# Shaping an antibody against a mercury-binding protein

## The starting interface

The target is a periplasmic mercury ion-binding protein from Alphaproteobacteria, possibly a single domain of it. The binder is an antibody Fv, numbered sequentially along each chain rather than by an antibody convention.

Target: MAAPQQARIEVSELFCPSCPLIAAQAVKSIDSVEIIEGDYDQDAETIVFLVSFDDAVTNAEEIADAPFEYGYPGRVLEMLTGS

Starting design: VH: QVQLQQSGPELVRPGVSVKISCKGSGHTFTDYALHWVRQSHVKSLEWIGVIFALIDWTNYNQRFKGKATMTVDKSSSTAYLELARLTSEDSAIYYCSRSDLETFTLGGYWGQGTTLTVSS VL: DIMLTQSPLSLPVSLGDQASISCRSSQGLLTGNGIIYLEWYLQKPGQSPKLLIYKVSNRASGVPDRFSGSGSGTDFILKISRVEAEDLGVYYCFQSNQYPLTFGGGTKLEIK

A model of the two together, with the target as the first chain:
Amino acid sequence: MAAPQQARIEVSELFCPSCPLIAAQAVKSIDSVEIIEGDYDQDAETIVFLVSFDDAVTNAEEIADAPFEYGYPGRVLEMLTGS
Amino acid sequence: QVQLQQSGPELVRPGVSVKISCKGSGHTFTDYALHWVRQSHVKSLEWIGVIFALIDWTNYNQRFKGKATMTVDKSSSTAYLELARLTSEDSAIYYCSRSDLETFTLGGYWGQGTTLTVSS
Amino acid sequence: DIMLTQSPLSLPVSLGDQASISCRSSQGLLTGNGIIYLEWYLQKPGQSPKLLIYKVSNRASGVPDRFSGSGSGTDFILKISRVEAEDLGVYYCFQSNQYPLTFGGGTKLEIK
Repeated sequence: MAAPQQARIEVSELFCPSCPLIAAQAVKSIDSVEIIEGDYDQDAETIVFLVSFDDAVTNAEEIADAPFEYGYPGRVLEMLTGS
Repeated sequence: QVQLQQSGPELVRPGVSVKISCKGSGHTFTDYALHWVRQSHVKSLEWIGVIFALIDWTNYNQRFKGKATMTVDKSSSTAYLELARLTSEDSAIYYCSRSDLETFTLGGYWGQGTTLTVSS
Repeated sequence: DIMLTQSPLSLPVSLGDQASISCRSSQGLLTGNGIIYLEWYLQKPGQSPKLLIYKVSNRASGVPDRFSGSGSGTDFILKISRVEAEDLGVYYCFQSNQYPLTFGGGTKLEIK
């Protein structure tokens, strides 16, 4: 069994109070994804999630794309080595 | 079924603190935002704040800063609202409500309410 | 803070009537993504509030289609096409467009 992969995912254009919560739920909805932490910058209207996932099930780009369904651009900031 | 079970009614004297609980069941409680709302006869519904334990994040209505403290115990799926230095103006029904995955609203799911009476 | 002003404060009706409840905000509720986060809740006597309408016009699950919401800018309306006894209670509008989140003062729907 491979160790879970980790990535930092930035989600932007969080223009409303509910937006970071919606973004988190969108990311969480992707199979195998766990949110380890989130760094919400209310002034920049962005959140950076540290996620873990099973690369046999999904990938960082799919995770970053999930918030687009709700109008929130996402991108992969970095891939991390699973420890 | 999603259910939010709140602790029972409280009758307390002015000046003390009280801690109200809201226990989630039937779901991954801490993956959702939880709101606290109070309702008094005088001021009707007031939003106290939101806690999102998944990302360790809170926002308080300024009117309740220093009065209210929200916490979540992930292991027991229980959220807490602590109210400090109580006065008769804090007498109200206190509700927890959980965000809904489909609507991303204040609350598709509400606790039954906890009545707090502060009397001398 | 965004203030939500509901009118009327009390709305007496006969069963079967149409009812309209207004919610006016102190400023526009449009977010940067073009979404208006305005909700309507019904609180029946002795119960917790229940979500009826979200995002101005979307009915929550299980809400009858006699309930409809509309509006834009600062003016929002909840309509009940044919009032039934189960619809009696206090209606609140609510905004989550900016912190702090705020409720309207409520409109009591009651029998004449």

Every structure and outcome here is computed, and none is measured.

The heavy chain covers a target helix and nearby strands. Along the helix, heavy A33 and F52 meet L21, heavy F104 meets I22, and heavy D31 forms a salt bridge with K28. Heavy L54, I55 and W57 lie against the strands. The light chain holds the target's F15–P17 loop through light N33, Y37, Y99 and L101.

Each trial modifies the incumbent, the best design so far, and is judged against it.

## The helix and its surroundings

What does heavy F104H do to a ring that rests on target I22 and Y70? It is predicted to be harmless, and the starting design remains the incumbent. Histidine keeps both contacts, suggesting that a smaller, polar ring fits. Elsewhere, heavy D31 loses its K28 salt bridge and its backbone hydrogen bond to target Q25.

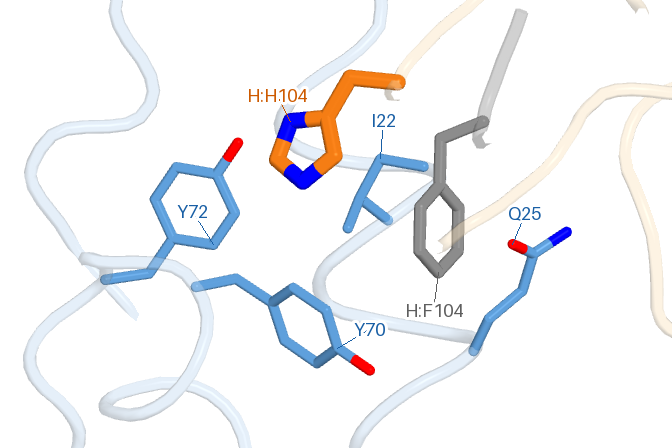
Heavy F104H beside target I22, Q25, Y70 and Y72, with the old side chain gray, the new one orange and target residues blue. These views use one predicted model apiece and draw its polar contacts as dashes; the description keeps to bonds found in a majority of the models.

How does heavy I55M/N59R with light Y99F fare? Heavy I55 lies on target G38 and I47, heavy N59 grazes Q42, and light Y99 covers P17 and hydrogen-bonds to its backbone. The trial is predicted to be severely damaging. No reliable binding arrangement emerges, so the cause is unclear, although phenylalanine does lack tyrosine's hydrogen-bonding hydroxyl.

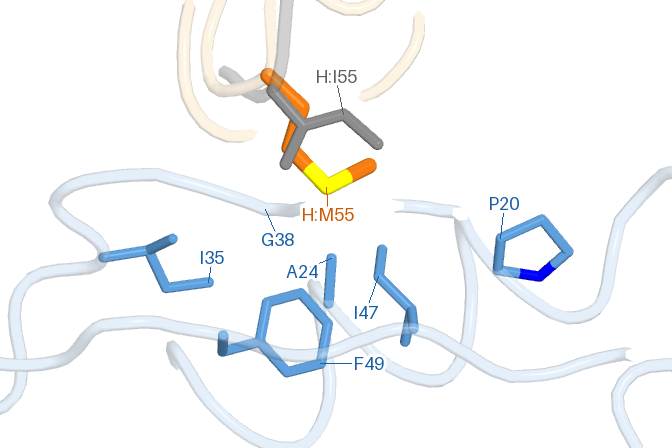
Heavy I55M with target P20, A24, I35, G38, I47 and F49.

What follows from heavy A33K/N59W/F104Y, where the old residues meet target L21, the edge of Q42, and I22 and Y70, respectively? This set is predicted to be very harmful. Heavy K33 hydrogen-bonds to target S18, heavy W59 finds no stable partner, and heavy Y104 leaves its old neighbours for S18. The K28 salt bridge also goes. Three larger side chains may crowd the interface.

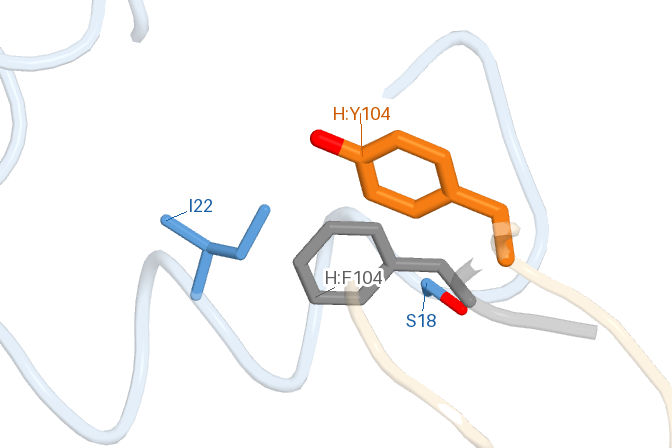
Heavy F104Y with target S18 and I22, the old binder superimposed on the new pose.

What about heavy W57L/N59T with light G32V? Heavy W57 leans on target Y40, while heavy N59 and light G32 only brush Q42 and F15. The combination is predicted to be harmful. The binder shifts: heavy L57 meets target P20 and Y40, heavy T59 has no lasting contact, light V32 reaches Y72, and the K28 salt bridge breaks. Losing the broad tryptophan ring may contribute.

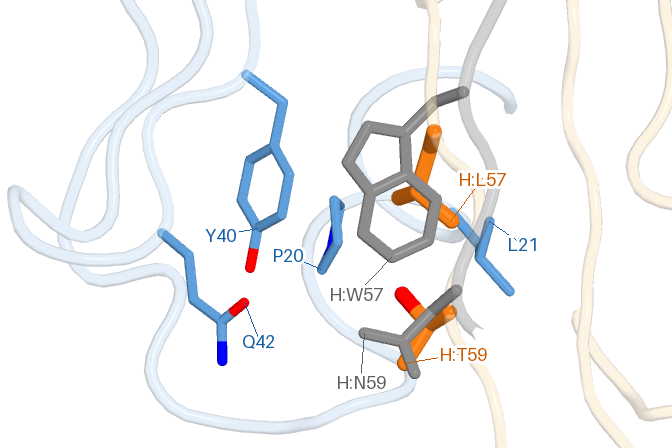
Heavy W57L/N59T with target P20, L21, Y40 and Q42.

How does the design respond to heavy F52L/F104L with light Y99H? These rings contact target L21 and A24, I22 and Y70, and P17, respectively. Replacing them together is predicted to be highly damaging. The binder has no dependable placement, so no single substitution can be blamed.

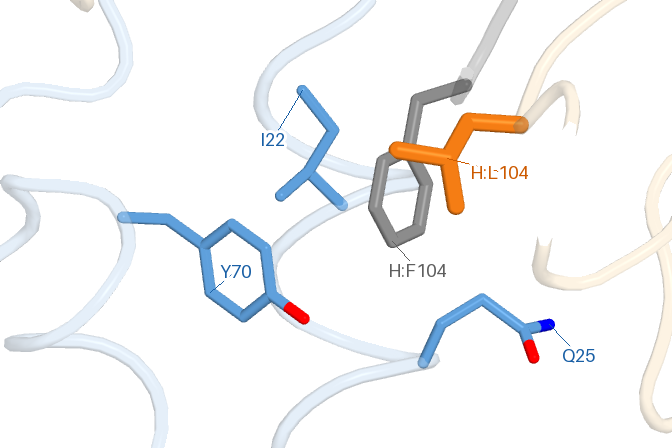
Heavy F104L with target I22, Q25 and Y70.

What happens with heavy D31N and light N33D/Y37L? Heavy D31 engages target Q25 and K28, light N33 touches F15, and light Y37 touches C16. The trial is predicted to be very harmful. Those contacts persist, but neutral asparagine cannot form the salt bridge. Since heavy F104H lost that bridge at no apparent cost, the new light-chain charge or the missing tyrosine may matter too.

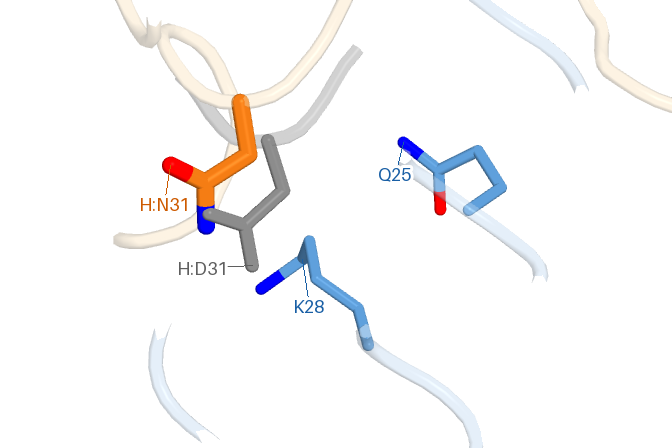
Heavy D31N with target Q25 and K28.

## The F15 loop and the strands

What comes of heavy F104H with light G32R/Q98E? Heavy F104 sits on target I22 and Y70, while light G32 and Q98 skim F15 and P17. This is predicted to be advantageous, and all three substitutions enter the incumbent.

Heavy H104 keeps its packing and now hydrogen-bonds to target Q25. Light R32 lies on target F15 and forms a salt bridge with E45, while light E98 stays peripheral. Arginine's long stem and charged tip plausibly suit an aromatic ring beside an acid, though this trial cannot apportion credit.

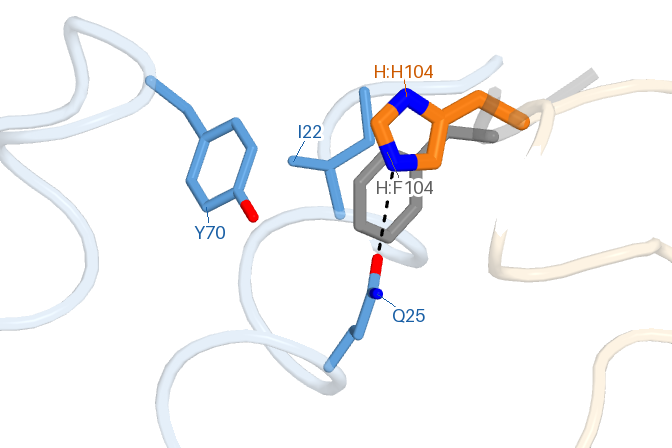
Heavy F104H with target I22, Q25 and Y70.

What is the effect of light T31V/Y37A/Y99V? In the incumbent, light T31 touches target F15, light Y37 touches C16 and S18, and light Y99 touches P17. The substitutions are predicted to be severely damaging. Light V99 still reaches P17, but light V31 and A37 disengage, and light N33 leaves F15. Smaller side chains in place of the tyrosines probably leave this loop poorly supported.

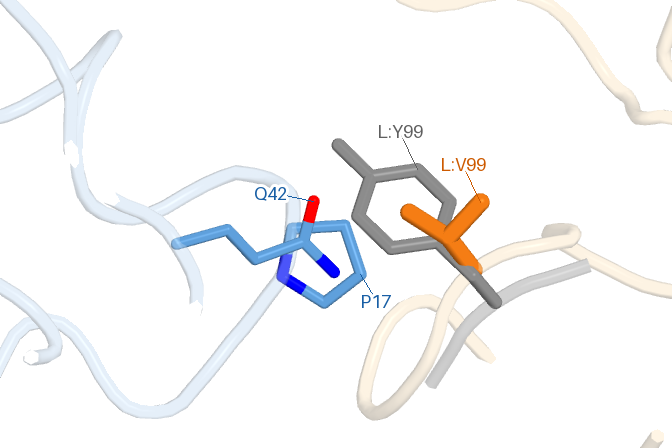
Light Y99V with target P17 and Q42.

How does heavy I55D/N59D/S99D turn out? Heavy I55 now contacts target G38 and Y40, heavy N59 grazes Q42, and heavy S99 meets L21. The added acids are predicted to be very harmful. Heavy D55 hydrogen-bonds to the target's Y40 backbone but approaches the like-charged D39, and heavy D99 sits against hydrophobic L21. Repulsion and a poorly solvated charge are both plausible costs.

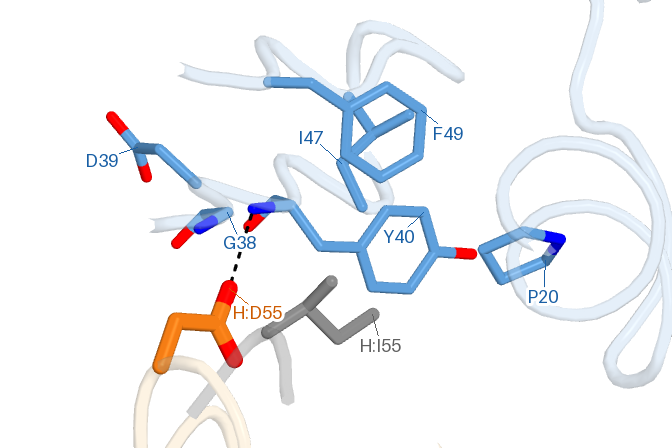
Heavy I55D with target P20, G38, D39, Y40, I47 and F49.

## Around target L21 and F15

What does heavy A33S change, at a position now only just reaching target L21? It is predicted to be helpful and joins the incumbent. Serine makes the same marginal contact, so the contacts do not explain the gain.

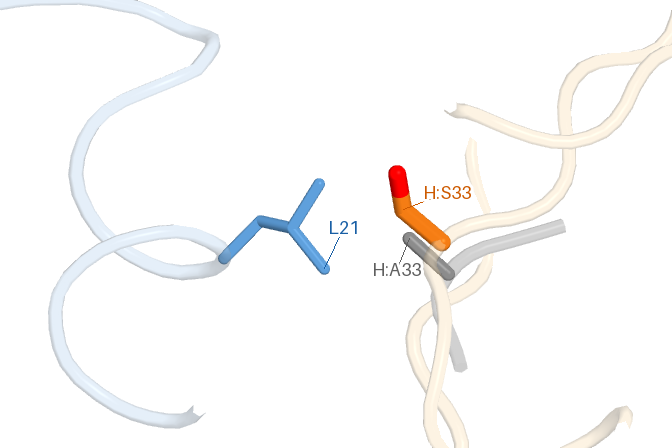
Heavy A33S with target L21.

What results from heavy F52L/A53I with light N97V? Heavy F52 covers target P20, L21 and A24, heavy A53 has no regular partner, and light N97 brushes C16 and P17. The trial is predicted to be tolerated, leaving the incumbent unchanged. Heavy L52 packs against target P20 and Y40, while the other positions behave as before. A sizeable hydrophobic side chain may suffice at heavy 52.

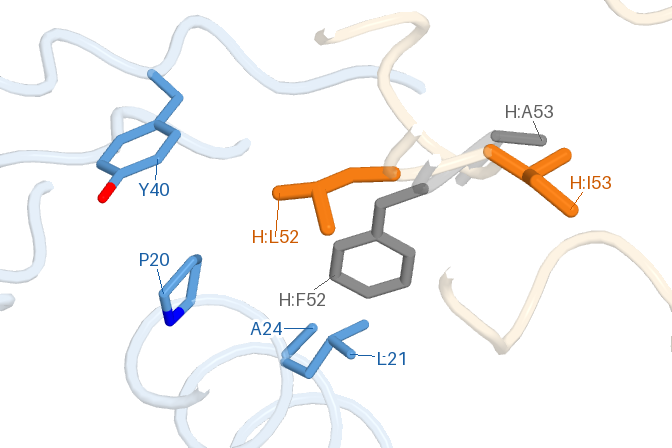
Heavy F52L/A53I with target P20, L21, A24 and Y40.

And heavy A53I with light T31D/N33L? Heavy A53 stands clear of the target, and both light residues touch target F15. The set is predicted to be advantageous, and all three are carried forward. Light D31 keeps F15, light L33 spans F15 and Y72, and heavy I53 remains out of contact. Leucine plausibly suits the two aromatic rings, but its contribution is not isolated.

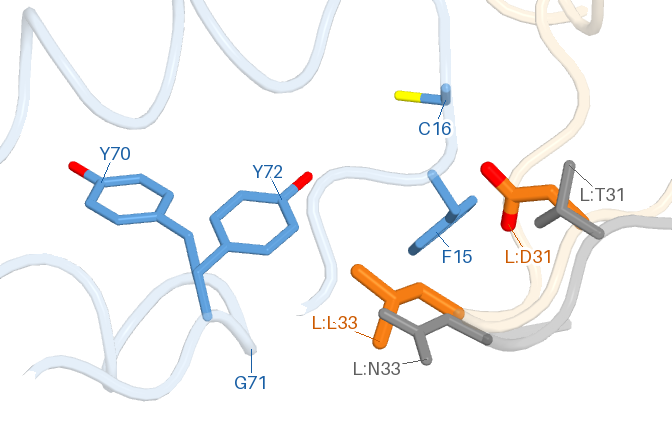
Light T31D/N33L with target F15, C16, Y70, G71 and Y72.

Where does heavy F52V/I55S with light L33M lead? Heavy F52 rests on target P20 and L21, heavy I55 on G38, and light L33 on F15 and Y72. The result is predicted to be highly damaging. Light M33 extends to target Y70 and G71 as well, but heavy V52 loses contact and heavy S55 merely skims the strand. Lost hydrophobic bulk on the heavy chain is a likely cause.

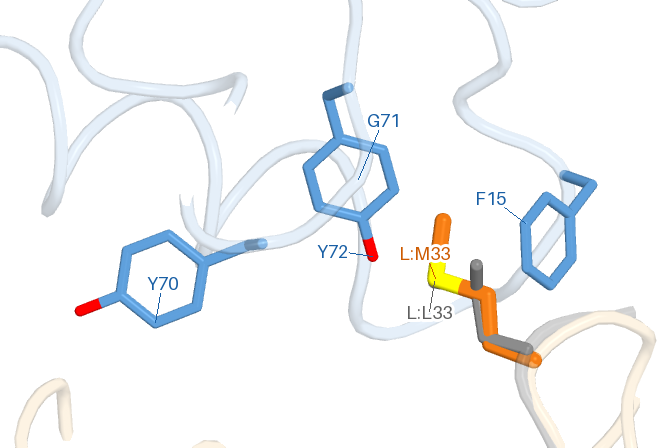
Light L33M with target F15, Y70, G71 and Y72.

## The light-chain loops

What does light V56A do, given that the valine has no consistent target contact? It is predicted to be harmless, and the incumbent stands. Alanine makes no such contact either, as expected of a position outside the interface.

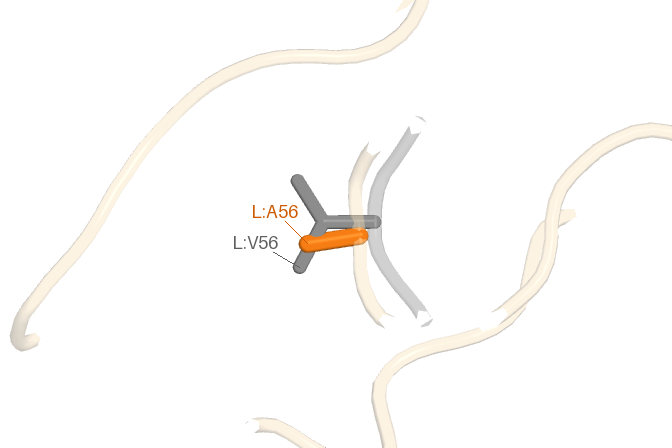
Light V56A, with no target residue near enough to draw.

How does heavy S99A with light D31E/R32L perform? Heavy S99 grazes target L21, both light residues touch F15, and light R32 pairs with E45. The trial is predicted to be harmful. Heavy A99 stays marginal, light E31 loses F15, and light L32 meets F15 and C16 without a salt bridge. Light Y37 also loses a hydrogen bond to target S18. The extra packing apparently cannot offset these losses.

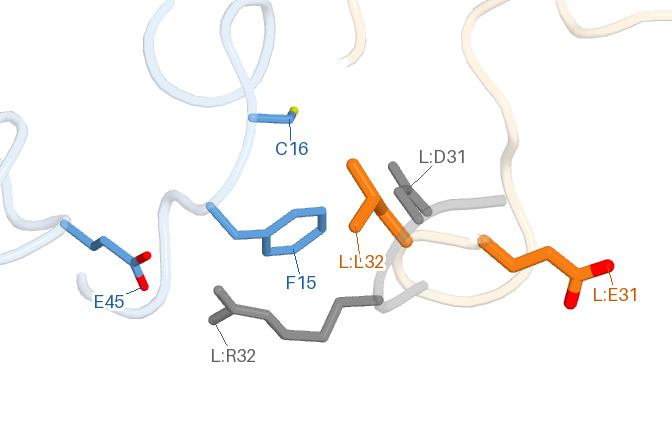
Light D31E/R32L with target F15, C16 and E45.

What does light R32G alone reveal about the residue on target F15 and E45? The reversion is predicted to be damaging. Glycine scarcely reaches F15 and cannot pair with E45, and the hydrogen bonds from light Y37 to target S18 and heavy L101 to Q25 disappear. This isolates the arginine's value, which probably includes steadying the wider interface.

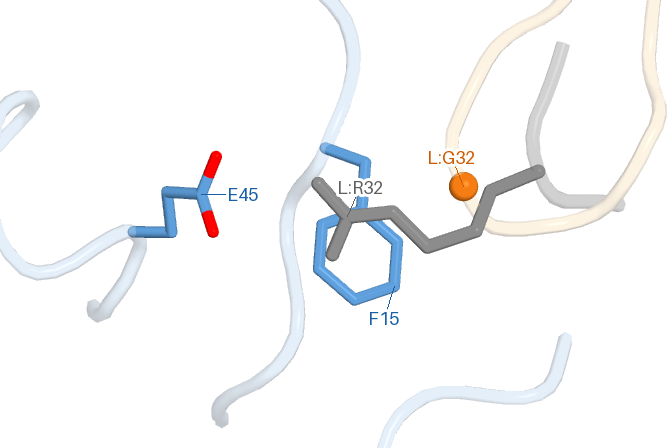
Light R32G with target F15 and E45.

What about light L33N/V56A/N97T? Light L33 spans target F15 and Y72, light V56 is out of contact, and light N97 brushes C16 and P17. These substitutions are predicted to be tolerated, but are not kept. Light N33 retains F15 and trades Y72 for a hydrogen bond to the Y70 backbone, while the others change little. That bond may compensate, so leucine does not appear essential.

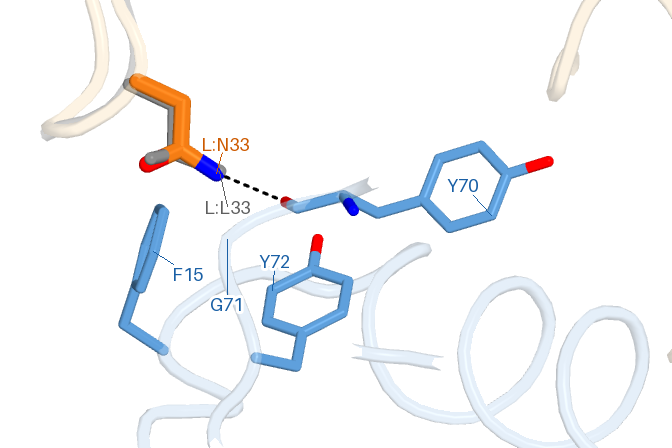
Light L33N with target F15, Y70, G71 and Y72.

How does light Y99M affect the contact with target P17? It is predicted to be harmful, so the incumbent stays. Methionine still touches P17, and heavy H104 and L106 gain contacts with target Y70 and P17. A flat tyrosine ring probably fits proline better than a flexible chain does.

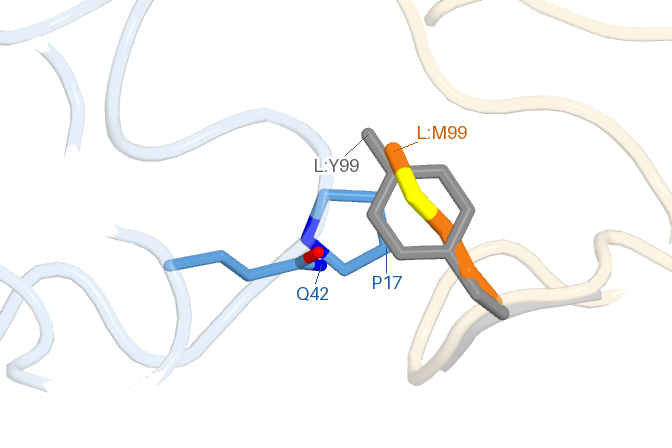
Light Y99M with target P17 and Q42.

## The interface as a whole

The best design carries heavy A33S/A53I/F104H and light T31D/G32R/N33L/Q98E. It is predicted to be far better than the start, with a confidently modelled interface.

Final design: VH: QVQLQQSGPELVRPGVSVKISCKGSGHTFTDYSLHWVRQSHVKSLEWIGVIFILIDWTNYNQRFKGKATMTVDKSSSTAYLELARLTSEDSAIYYCSRSDLETHTLGGYWGQGTTLTVSS VL: DIMLTQSPLSLPVSLGDQASISCRSSQGLLDRLGIIYLEWYLQKPGQSPKLLIYKVSNRASGVPDRFSGSGSGTDFILKISRVEAEDLGVYYCFQSNEYPLTFGGGTKLEIK

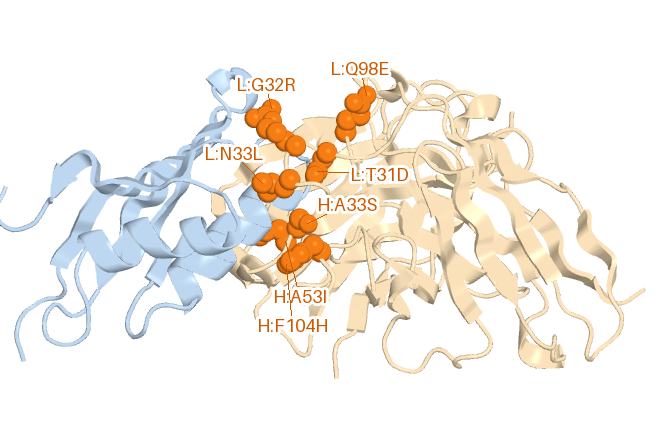
The final complex, with the target pale blue, the binder pale orange and side chains that differ from the start as orange spheres.

Around target F15 and P17, the predictions favor arginine at light 32, reaching E45, and tyrosine at light 99. Single substitutions support both. Light Y37, which hydrogen-bonds to target S18, also looks worth keeping, though it is only ever replaced alongside other residues. Light D31 lies on F15, and light 33 accepts leucine or asparagine.

Along the target helix, the predictions favor serine over alanine at heavy 33, a substantial hydrophobe at heavy 52, and phenylalanine or histidine at heavy 104 against I22. Heavy L101 holds target L21 and Q25, and heavy D31 pairs with K28. On the strands, the favored designs retain hydrophobic heavy L54, I55 and W57.

The predictions argue against replacing light R32 or Y99. On the weaker evidence of combined substitutions, they also disfavor acids beside target D39 or L21, small side chains at heavy 52 and 55, and enlarging heavy 33, 59 and 104 together.